# Side-chain requirements of a nanobody modelled against a DUF977 family protein

The target was a bacterial DUF977 family protein: MANKSREQKQACVQAIIELTREKGRLTVKEACAELRMCRDTAGRYFQAAVRTGKVIRYGRLGLFRDLRATIDFDLQRFSHRKNPQHNEGMGEG

The starting nanobody, numbered sequentially like the target, was: EVQLVESGGGLVQPGGSLRLSCAASGRPISTFILAWYRQAPGKGRELVAGISSGGGTVYADSVKGRFTISRDNAKNTLYLQMNSLRPEDTAVYYCAALDLGGGSGGSGGGDGKTYWGQGTLVTVSS

Computed backbone of the complex, before any changes:
Amino acid sequence: MANKSREQKQACVQAIIELTREKGRLTVKEACAELRMCRDTAGRYFQAAVRTGKVIRYGRLGLFRDLRATIDFDLQRFSHRKNPQHNEGMGEG
Amino acid sequence: EVQLVESGGGLVQPGGSLRLSCAASGRPISTFILAWYRQAPGKGRELVAGISSGGGTVYADSVKGRFTISRDNAKNTLYLQMNSLRPEDTAVYYCAALDLGGGSGGSGGGDGKTYWGQGTLVTVSS
């Protein structure tokens, strides 16, 4: 039975917030690796982190620091793949 | 399914103003992160301005103080007011609606997709 004190839980939640702020985005996988926790625990702490209002969660995409980070992530993933609504001919004409 | 249609682009002299509109259909824009991107010839697509579902805004440094993003949820339309235009603002401007899966921990109907308009050309030249 994993039984964390209130202080230990708060410290883990704060570590998740700090990593998210530093990286801009934090996935469950990254939290598991960096903070050495299982996926179920990371998921619960992600929910707790969101409740603080200091980070934003978008489903399986993970936690984001702020609005700018979500938009930067979206632009970055567009740059690595074609936009489904745009063919090659959507360039300047 | 969501469709976005930009309008309001055109030719304008330096120092002029334009207002871009992005009319959305299919779903309420209040459920998205909304953004304007632009792409100049030979360059990558870049963020111009964004507005969250809660109304918070961000701007590229190059447009801050000159451009204003806004939305009208009742008209389901996103706007970009562009003032004090410069030749460097010449680009195709794209509206985007980011449906990143329900913003606060995953109870939502978001599909994880980004929807794009076709683009509208803005040319700033004397």

All structures and binding effects described here were predicted by computation, and none was measured.

## CDR1 and the glycine-rich stretch of CDR3

The first variant combined p.Phe32Ile, p.Ile33Val, p.Gly105Ser and p.Gly106Ser, and scored far below the starting nanobody, the initial reference. It could not be placed reliably on the target. Of the replaced residues, only Ile33 had made substantial contact, against target Tyr58, Leu67 and Ile71. Shortening it may have left this hydrophobic patch underfilled, although its effect was not isolated.

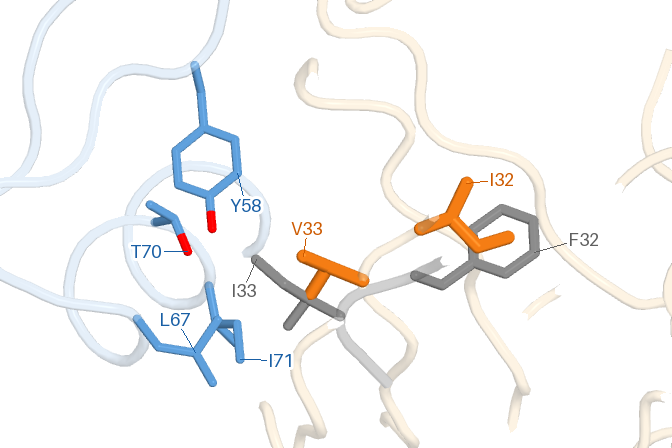
Mutations p.Ile33Val and p.Phe32Ile, with old side chains in gray, new ones in orange, and target Tyr58, Leu67, Thr70 and Ile71 in blue. Dashes in these pictures mark polar contacts in a single prediction; the discussion ignores those that don't recur across predictions.

On its own, p.Gly102Leu scored below the reference. The CDR3 glycine had grazed target Arg57 and Tyr58, whereas the leucine variant had no dependable binding mode. This version of the loop may have accommodated the added bulk poorly.

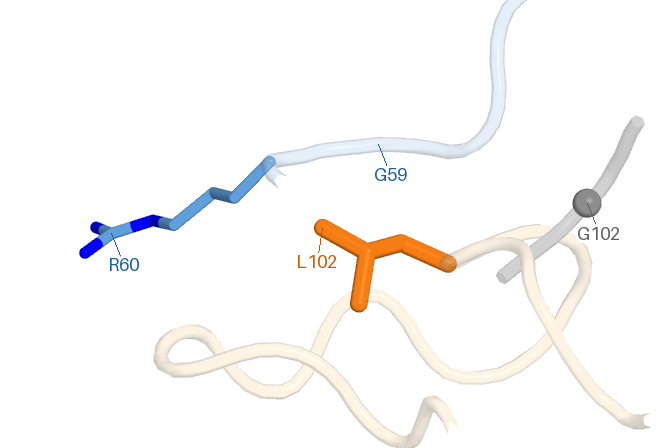
The p.Gly102Leu variant laid onto the earlier pose, beside target Gly59 and Arg60.

At the neighbouring position, p.Gly103Glu scored about level with the reference and was not retained. Glutamate lay against target Ile56 and Tyr58, which glycine had only brushed. The cost of partly burying a charge may have offset the extra packing.

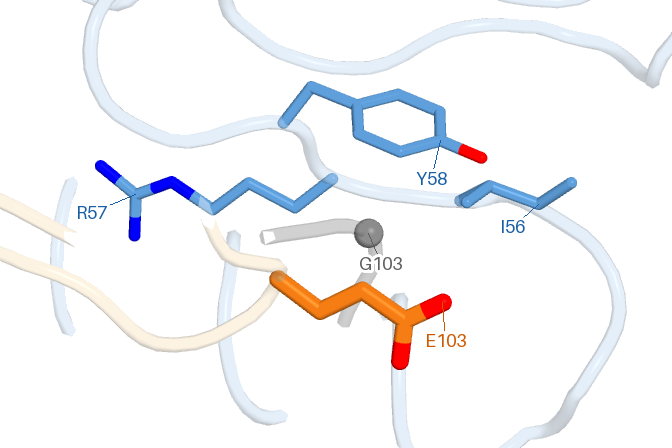
Mutation p.Gly103Glu with target Ile56, Arg57 and Tyr58.

Together, p.Ile33Tyr, p.Gly56Val, p.Gly103Leu and p.Ser104Leu scored far below the reference. No convincing complex emerged. The replaced glycines and serine had been peripheral, so one plausible cause was that a large aromatic ring did not fit the hydrophobic site of nanobody Ile33.

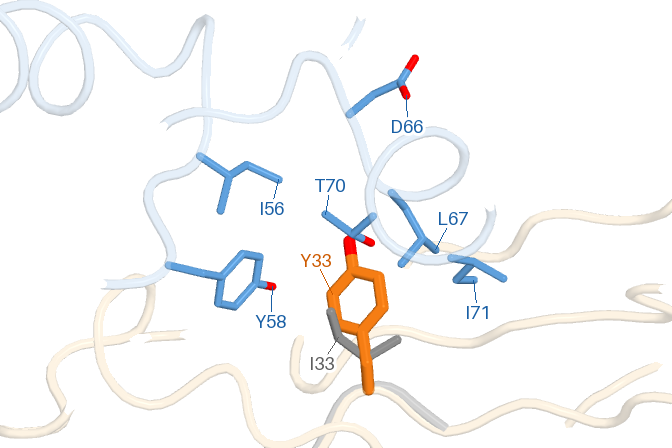
Mutation p.Ile33Tyr laid onto the earlier pose, among target Tyr58, Leu67, Thr70 and Ile71.

With p.Pro28Thr, the nanobody scored above the reference and replaced it. Neither residue at this CDR1 position made lasting contact with the target, but the pose shifted. Nanobody Ile33 gained target Thr70, while framework Arg45 left target Leu75 and CDR3 Leu98 left target Ile71. These contacts did not readily explain the gain, which may have come from relaxing the proline's restraint on the backbone.

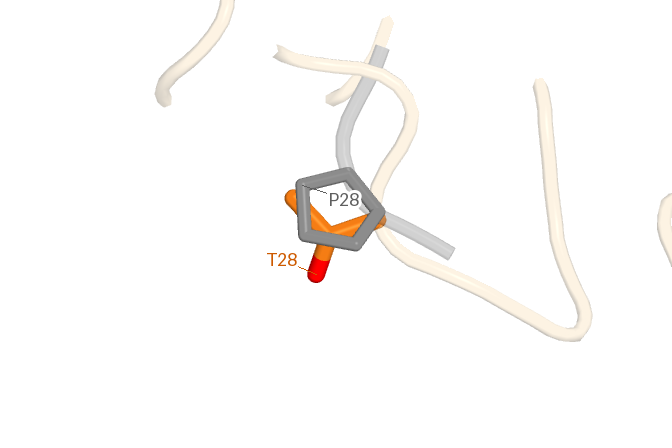
Mutation p.Pro28Thr, with the old nanobody laid onto the new pose and no target residue close enough to draw.

## CDR3 along the target segment from Arg57 to Leu61

A variant carrying p.Phe32Asp, p.Ser107Arg, p.Gly108Ala and p.Gly112Pro scored above the reference, and all four mutations were carried forward. Unlike the serine before it, Arg107 engaged the target, forming a salt bridge with its Asp40, resting on its Gly43 and making a backbone hydrogen bond to its Arg57. Pro112 exchanged the glycine's backbone bond to target Arg77 for packing against target Tyr58 and Leu61, natural partners for a nonpolar ring. Nanobody Ala108 made only light contact, and Asp32 made none that persisted.

In the shifted pose, main-chain hydrogen bonds joined nanobody Leu100 to target Gly59 and nanobody Gly110 to target Arg60, which also formed a salt bridge with nanobody Asp111. Some packing was lost, including that of nanobody Ile33 on target Tyr58. CDR3 appeared better anchored overall, but no single mutation could be credited.

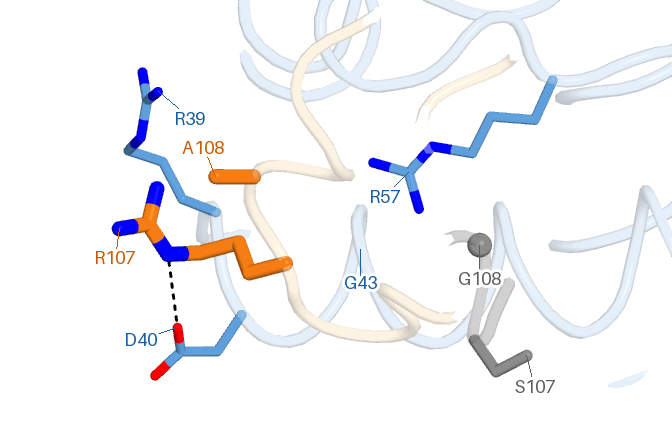
Mutations p.Ser107Arg and p.Gly108Ala near target Arg39, Asp40, Gly43 and Arg57, with the old nanobody laid onto the new pose.

The combination of p.Gly105Leu, p.Arg107Gln, p.Asp111Phe and p.Pro112Tyr scored far below this reference. Removing the two charges abolished the salt bridges to target Asp40 and Arg60, and nanobody Gly110 lost its main-chain bond as the pose moved. Leu105 reached target Arg60 and Tyr112 hydrogen-bonded to target Arg77, but these additions apparently could not replace the polar anchors.

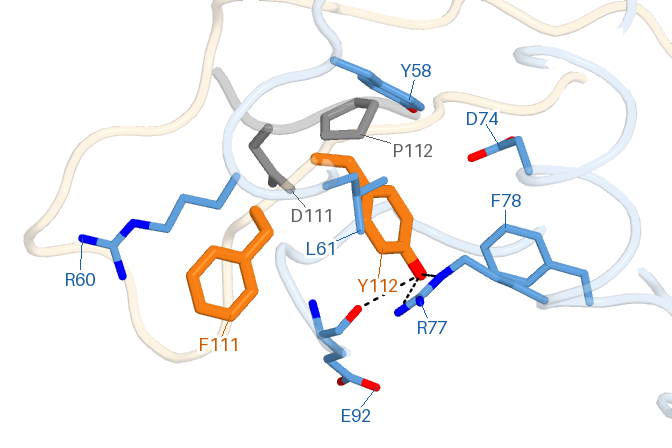
Mutations p.Pro112Tyr and p.Asp111Phe with target Tyr58, Arg60, Leu61 and Arg77.

Introduced alone, p.Gly109Ile scored below the reference. Isoleucine pressed against target Arg57, Gly59 and Arg60, which glycine had merely skimmed. However, the pose changed, and nanobody Arg107 lost its packing on target Gly43 and its backbone bond to target Arg57. Local packing seemed to come at the expense of the surrounding loop.

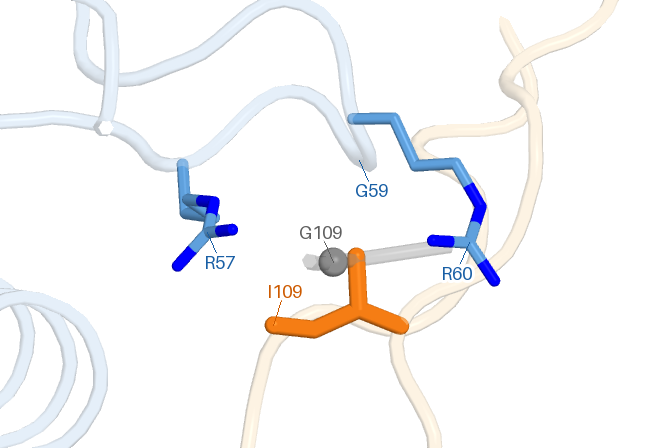
Mutation p.Gly109Ile beside target Arg57, Gly59 and Arg60.

When p.Ile33Leu, p.Gly105Asn, p.Gly106Lys and p.Gly110Tyr were combined, the variant scored far below the reference. Leu33 still met target Leu67, Thr70 and Ile71, while the new asparagine and lysine found no stable partners. Tyr110 lacked the glycine's main-chain bond to target Arg60, and in the altered pose nanobody Arg107 and Thr114 lost hydrogen bonds to target Arg57 and Tyr58, respectively. The contacts thus implicated CDR3 more than CDR1.

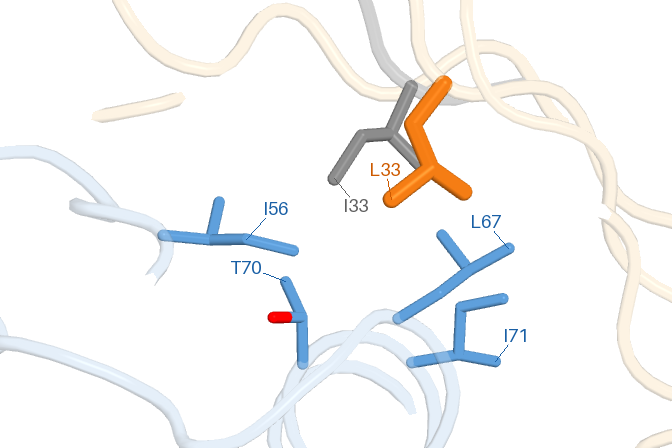
Mutation p.Ile33Leu among target Ile56, Leu67, Thr70 and Ile71.

The set p.Gly56Asp, p.Gly101Ser, p.Gly102Leu and p.Gly109Ile scored above the reference and took its place. Leu102 made new contact with target Arg57, whose long aliphatic stem can suit a hydrophobic partner, while the other new side chains touched the target only lightly. Nanobody Ala108 settled onto target Gly59 and Arg60, and nanobody Pro112 onto the same glycine, although nanobody Arg107 again lost its packing and backbone bond.

Both p.Gly102Leu and p.Gly109Ile had been unfavorable as single mutations in earlier references. Their effects therefore probably depended on the rest of the loop, whose flexibility may have fallen as glycines were replaced.

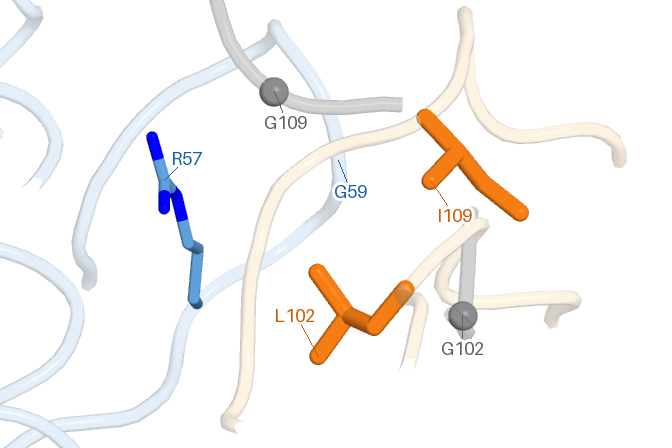
Mutations p.Gly109Ile and p.Gly102Leu near target Arg57 and Gly59, with the old nanobody laid onto the new pose.

Adding p.Gly105Thr, p.Ala108Trp, p.Pro112Met and p.Thr114Val gave a variant that scored far below the reference. Its placement was uncertain, so only the former contacts offered clues. Ala108 and Pro112 had fitted closely around target Gly59, where larger side chains might clash. Valine also lacked the hydroxyl that had probably allowed Thr114 to hydrogen-bond to target Tyr58 and Asp74.

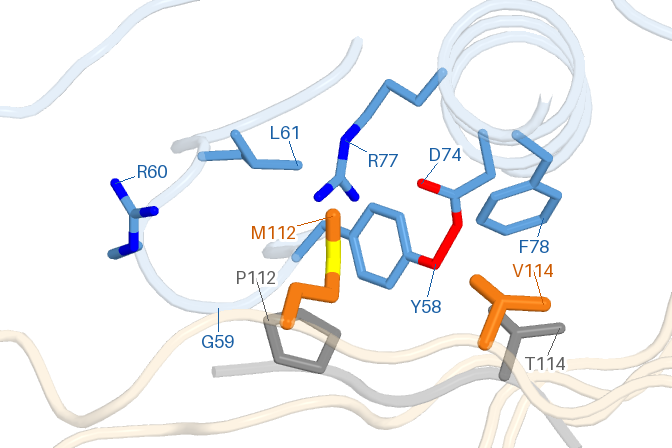
Mutations p.Pro112Met and p.Thr114Val with target Tyr58, Gly59, Leu61, Asp74 and Phe78.

The variant with p.Ser101Gly, p.Ser104Pro, p.Arg107Gly and p.Ile109Leu scored below the reference. None of the replaced residues had been in close contact, and even Arg107 by then only grazed target Gln47 and Arg57. Nevertheless, nanobody Gly110 lost its bond to target Arg60, suggesting that peripheral residues helped to shape the loop.

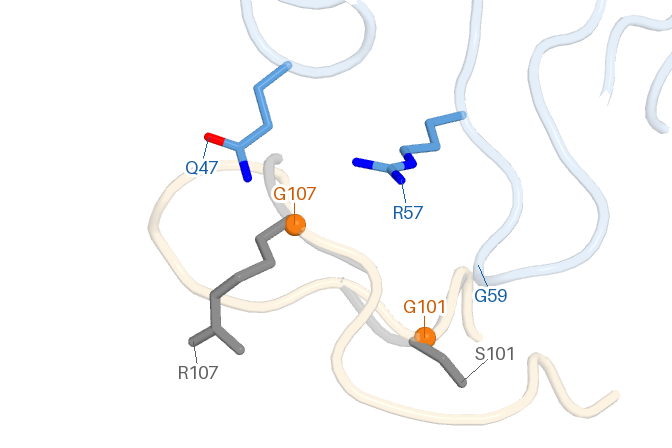
Mutations p.Arg107Gly and p.Ser101Gly with target Gln47, Arg57 and Gly59.

After p.Ile109Val, the nanobody scored much the same as the reference, which was kept. Both side chains only skimmed target Arg60, so the additional carbon of isoleucine appeared to contribute little.

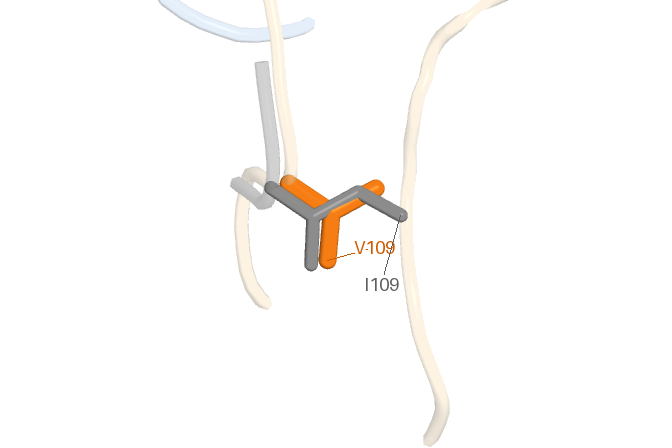
Mutation p.Ile109Val, with no target residue near enough to be drawn.

## The CDR2 edge and the CDR3 main chain

In CDR2, p.Thr57Arg scored roughly on a par with the reference and was not adopted. Like threonine, the arginine made only glancing contact with target Leu67, and its charge found no partner on the target.

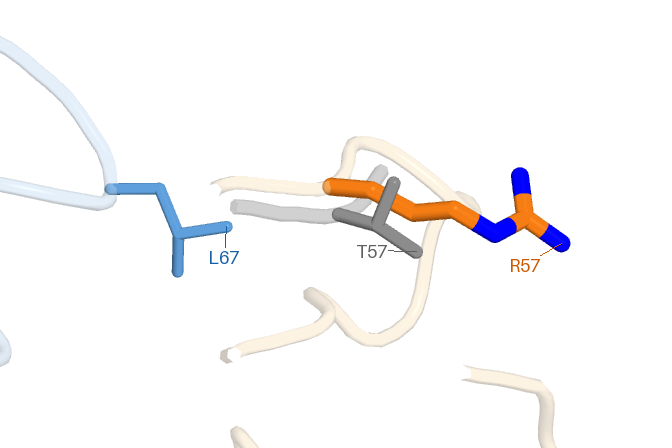
Mutation p.Thr57Arg beside target Leu67.

Taken together, p.Asp99Met, p.Ser101Arg, p.Gly106Asn and p.Arg107Leu scored far below the reference. Asn106 formed a hydrogen bond to target Gln47 in place of the glycine's backbone bond to target Arg57, and the other new side chains made little or no contact. Nanobody Leu100 and Gly110 lost their main-chain bonds, and nanobody Leu102 left target Arg57. Renewed packing of nanobody Leu98 on target Ile71 seemed insufficient to make up for this loosening.

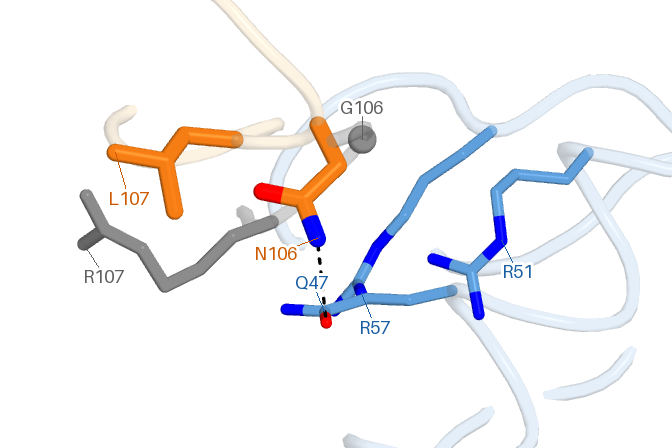
Mutations p.Gly106Asn and p.Arg107Leu with target Gln47, Arg51 and Arg57.

The single mutation p.Leu100Val scored far below the reference. Valine still lay against target Tyr58, but the main-chain bond to target Gly59 disappeared, as did the backbone bonds from nanobody Gly106 and Gly110 to target Arg57 and Arg60. Valine is shorter than leucine and branches at the β-carbon, next to the backbone. It may therefore have reached the tyrosine only by drawing the loop out of alignment.

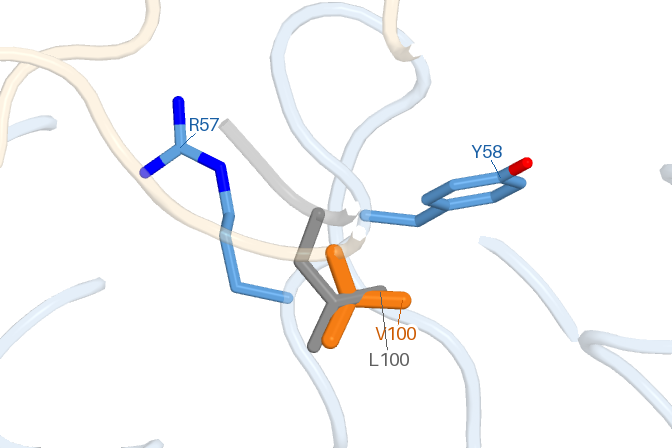
Mutation p.Leu100Val beside target Arg57 and Tyr58.

A variant bearing p.Ile51Tyr, p.Thr57Ile, p.Leu100Ile and p.Thr114His scored far below the reference. No trustworthy pose was obtained. The replaced CDR2 residues had only brushed target Leu67, making the CDR3 changes likelier causes. Isoleucine again introduced β-branching at position 100, and histidine may not have reproduced the threonine's bonds to target Tyr58 and Asp74.

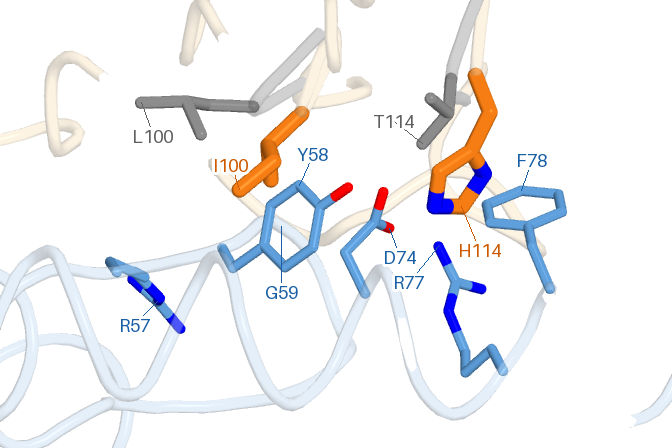
Mutations p.Thr114His and p.Leu100Ile laid onto the earlier pose, with target Tyr58, Gly59, Asp74 and Phe78.

With p.Gly54Asn, p.Ser104Pro, p.Ala108Val and p.Gly110Ser, the nanobody scored below the reference. The first two positions remained without stable contacts, and Val108 preserved the alanine's packing on target Arg57, Gly59 and Arg60. Ser110, however, lost the main-chain bond to target Arg60. As tyrosine had done the same, the bond may have required a backbone conformation most accessible to glycine, though neither replacement was tested alone.

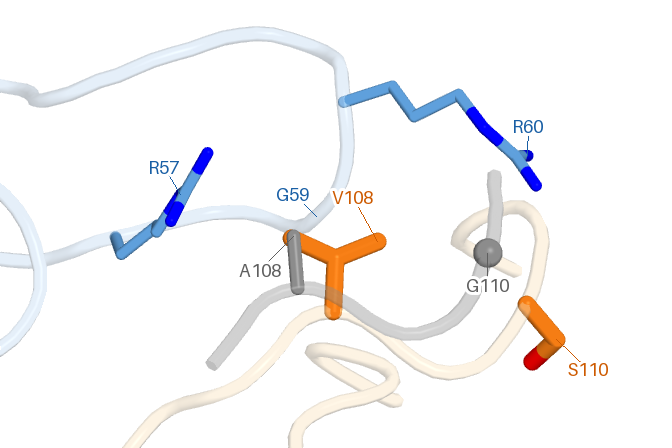
Mutations p.Ala108Val and p.Gly110Ser with target Arg57, Gly59 and Arg60.

Combining p.Asp56Val, p.Thr57Trp, p.Leu100Thr and p.Pro112Val produced a variant that scored far below the reference. The CDR2 side chains stayed at the margin of target Leu67. Thr100 kept contact with target Tyr58 but lost the bond to target Gly59, and nanobody Val112 did not pack on that glycine as proline had. Nanobody Gly110 also lost its bond to target Arg60. The pattern resembled that of p.Leu100Val, consistent with another β-branched residue disturbing the loop.

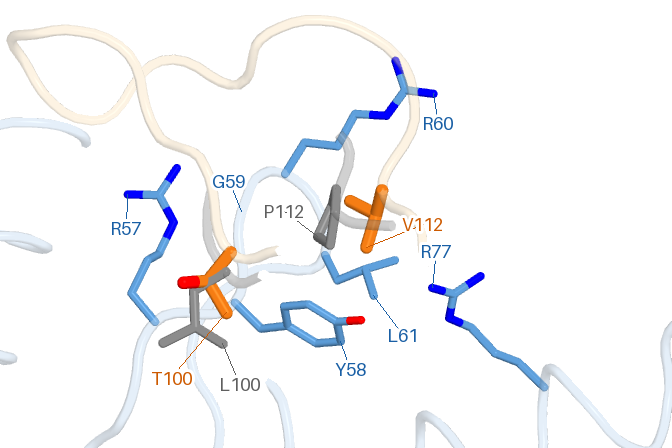
Mutations p.Pro112Val and p.Leu100Thr with target Tyr58, Gly59, Arg60 and Leu61.

## The interface as a whole

The best design carried p.Pro28Thr, p.Phe32Asp, p.Gly56Asp, p.Gly101Ser, p.Gly102Leu, p.Ser107Arg, p.Gly108Ala, p.Gly109Ile and p.Gly112Pro. It scored far above the starting nanobody, and its interface was predicted with confidence.

Its sequence was: EVQLVESGGGLVQPGGSLRLSCAASGRTISTDILAWYRQAPGKGRELVAGISSGGDTVYADSVKGRFTISRDNAKNTLYLQMNSLRPEDTAVYYCAALDLSLGSGGRAIGDPKTYWGQGTLVTVSS

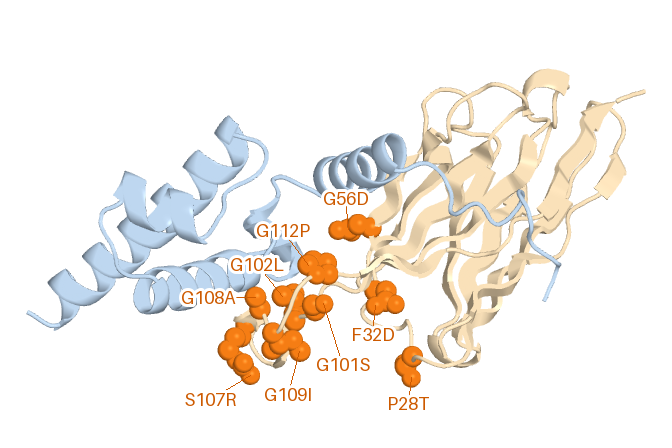
The whole final complex, with the target in pale blue, the nanobody in pale orange and side chains that differ from the start as orange spheres.

The predictions favored a largely hydrophobic face against the target's helical residues. Nanobody Ile33, Tyr37, Leu47 and Val58, assisted by Arg45 and Ser52, covered the surface from target Leu67 to Leu75, and nanobody Trp116 met target Phe78. Nanobody Leu98 and Thr114 each spanned target Tyr58 and Asp74, the former by packing and the latter by hydrogen bonding. Of these nanobody residues, only Ile33 and Thr114 were varied, and never in isolation.

Along target Arg57 to Leu61, the predictions favored a CDR3 held by backbone hydrogen bonds, with leucine at nanobody positions 100 and 102, glycine at 106 and 110, a compact alanine at 108 and proline at 112. The evidence was most direct for Leu100, whereas Leu102 seemed to depend on its context. Nanobody positions 57 and 109 tolerated arginine and valine, respectively, without benefit.

The models argued against β-branching at nanobody position 100 and, less directly, against replacing Ile33, Gly110 or Thr114 or enlarging positions 108 and 112. Above all, they favored preserving the main-chain bond between nanobody Gly110 and target Arg60: every variant that lost it scored below its reference, whatever side-chain contacts it gained.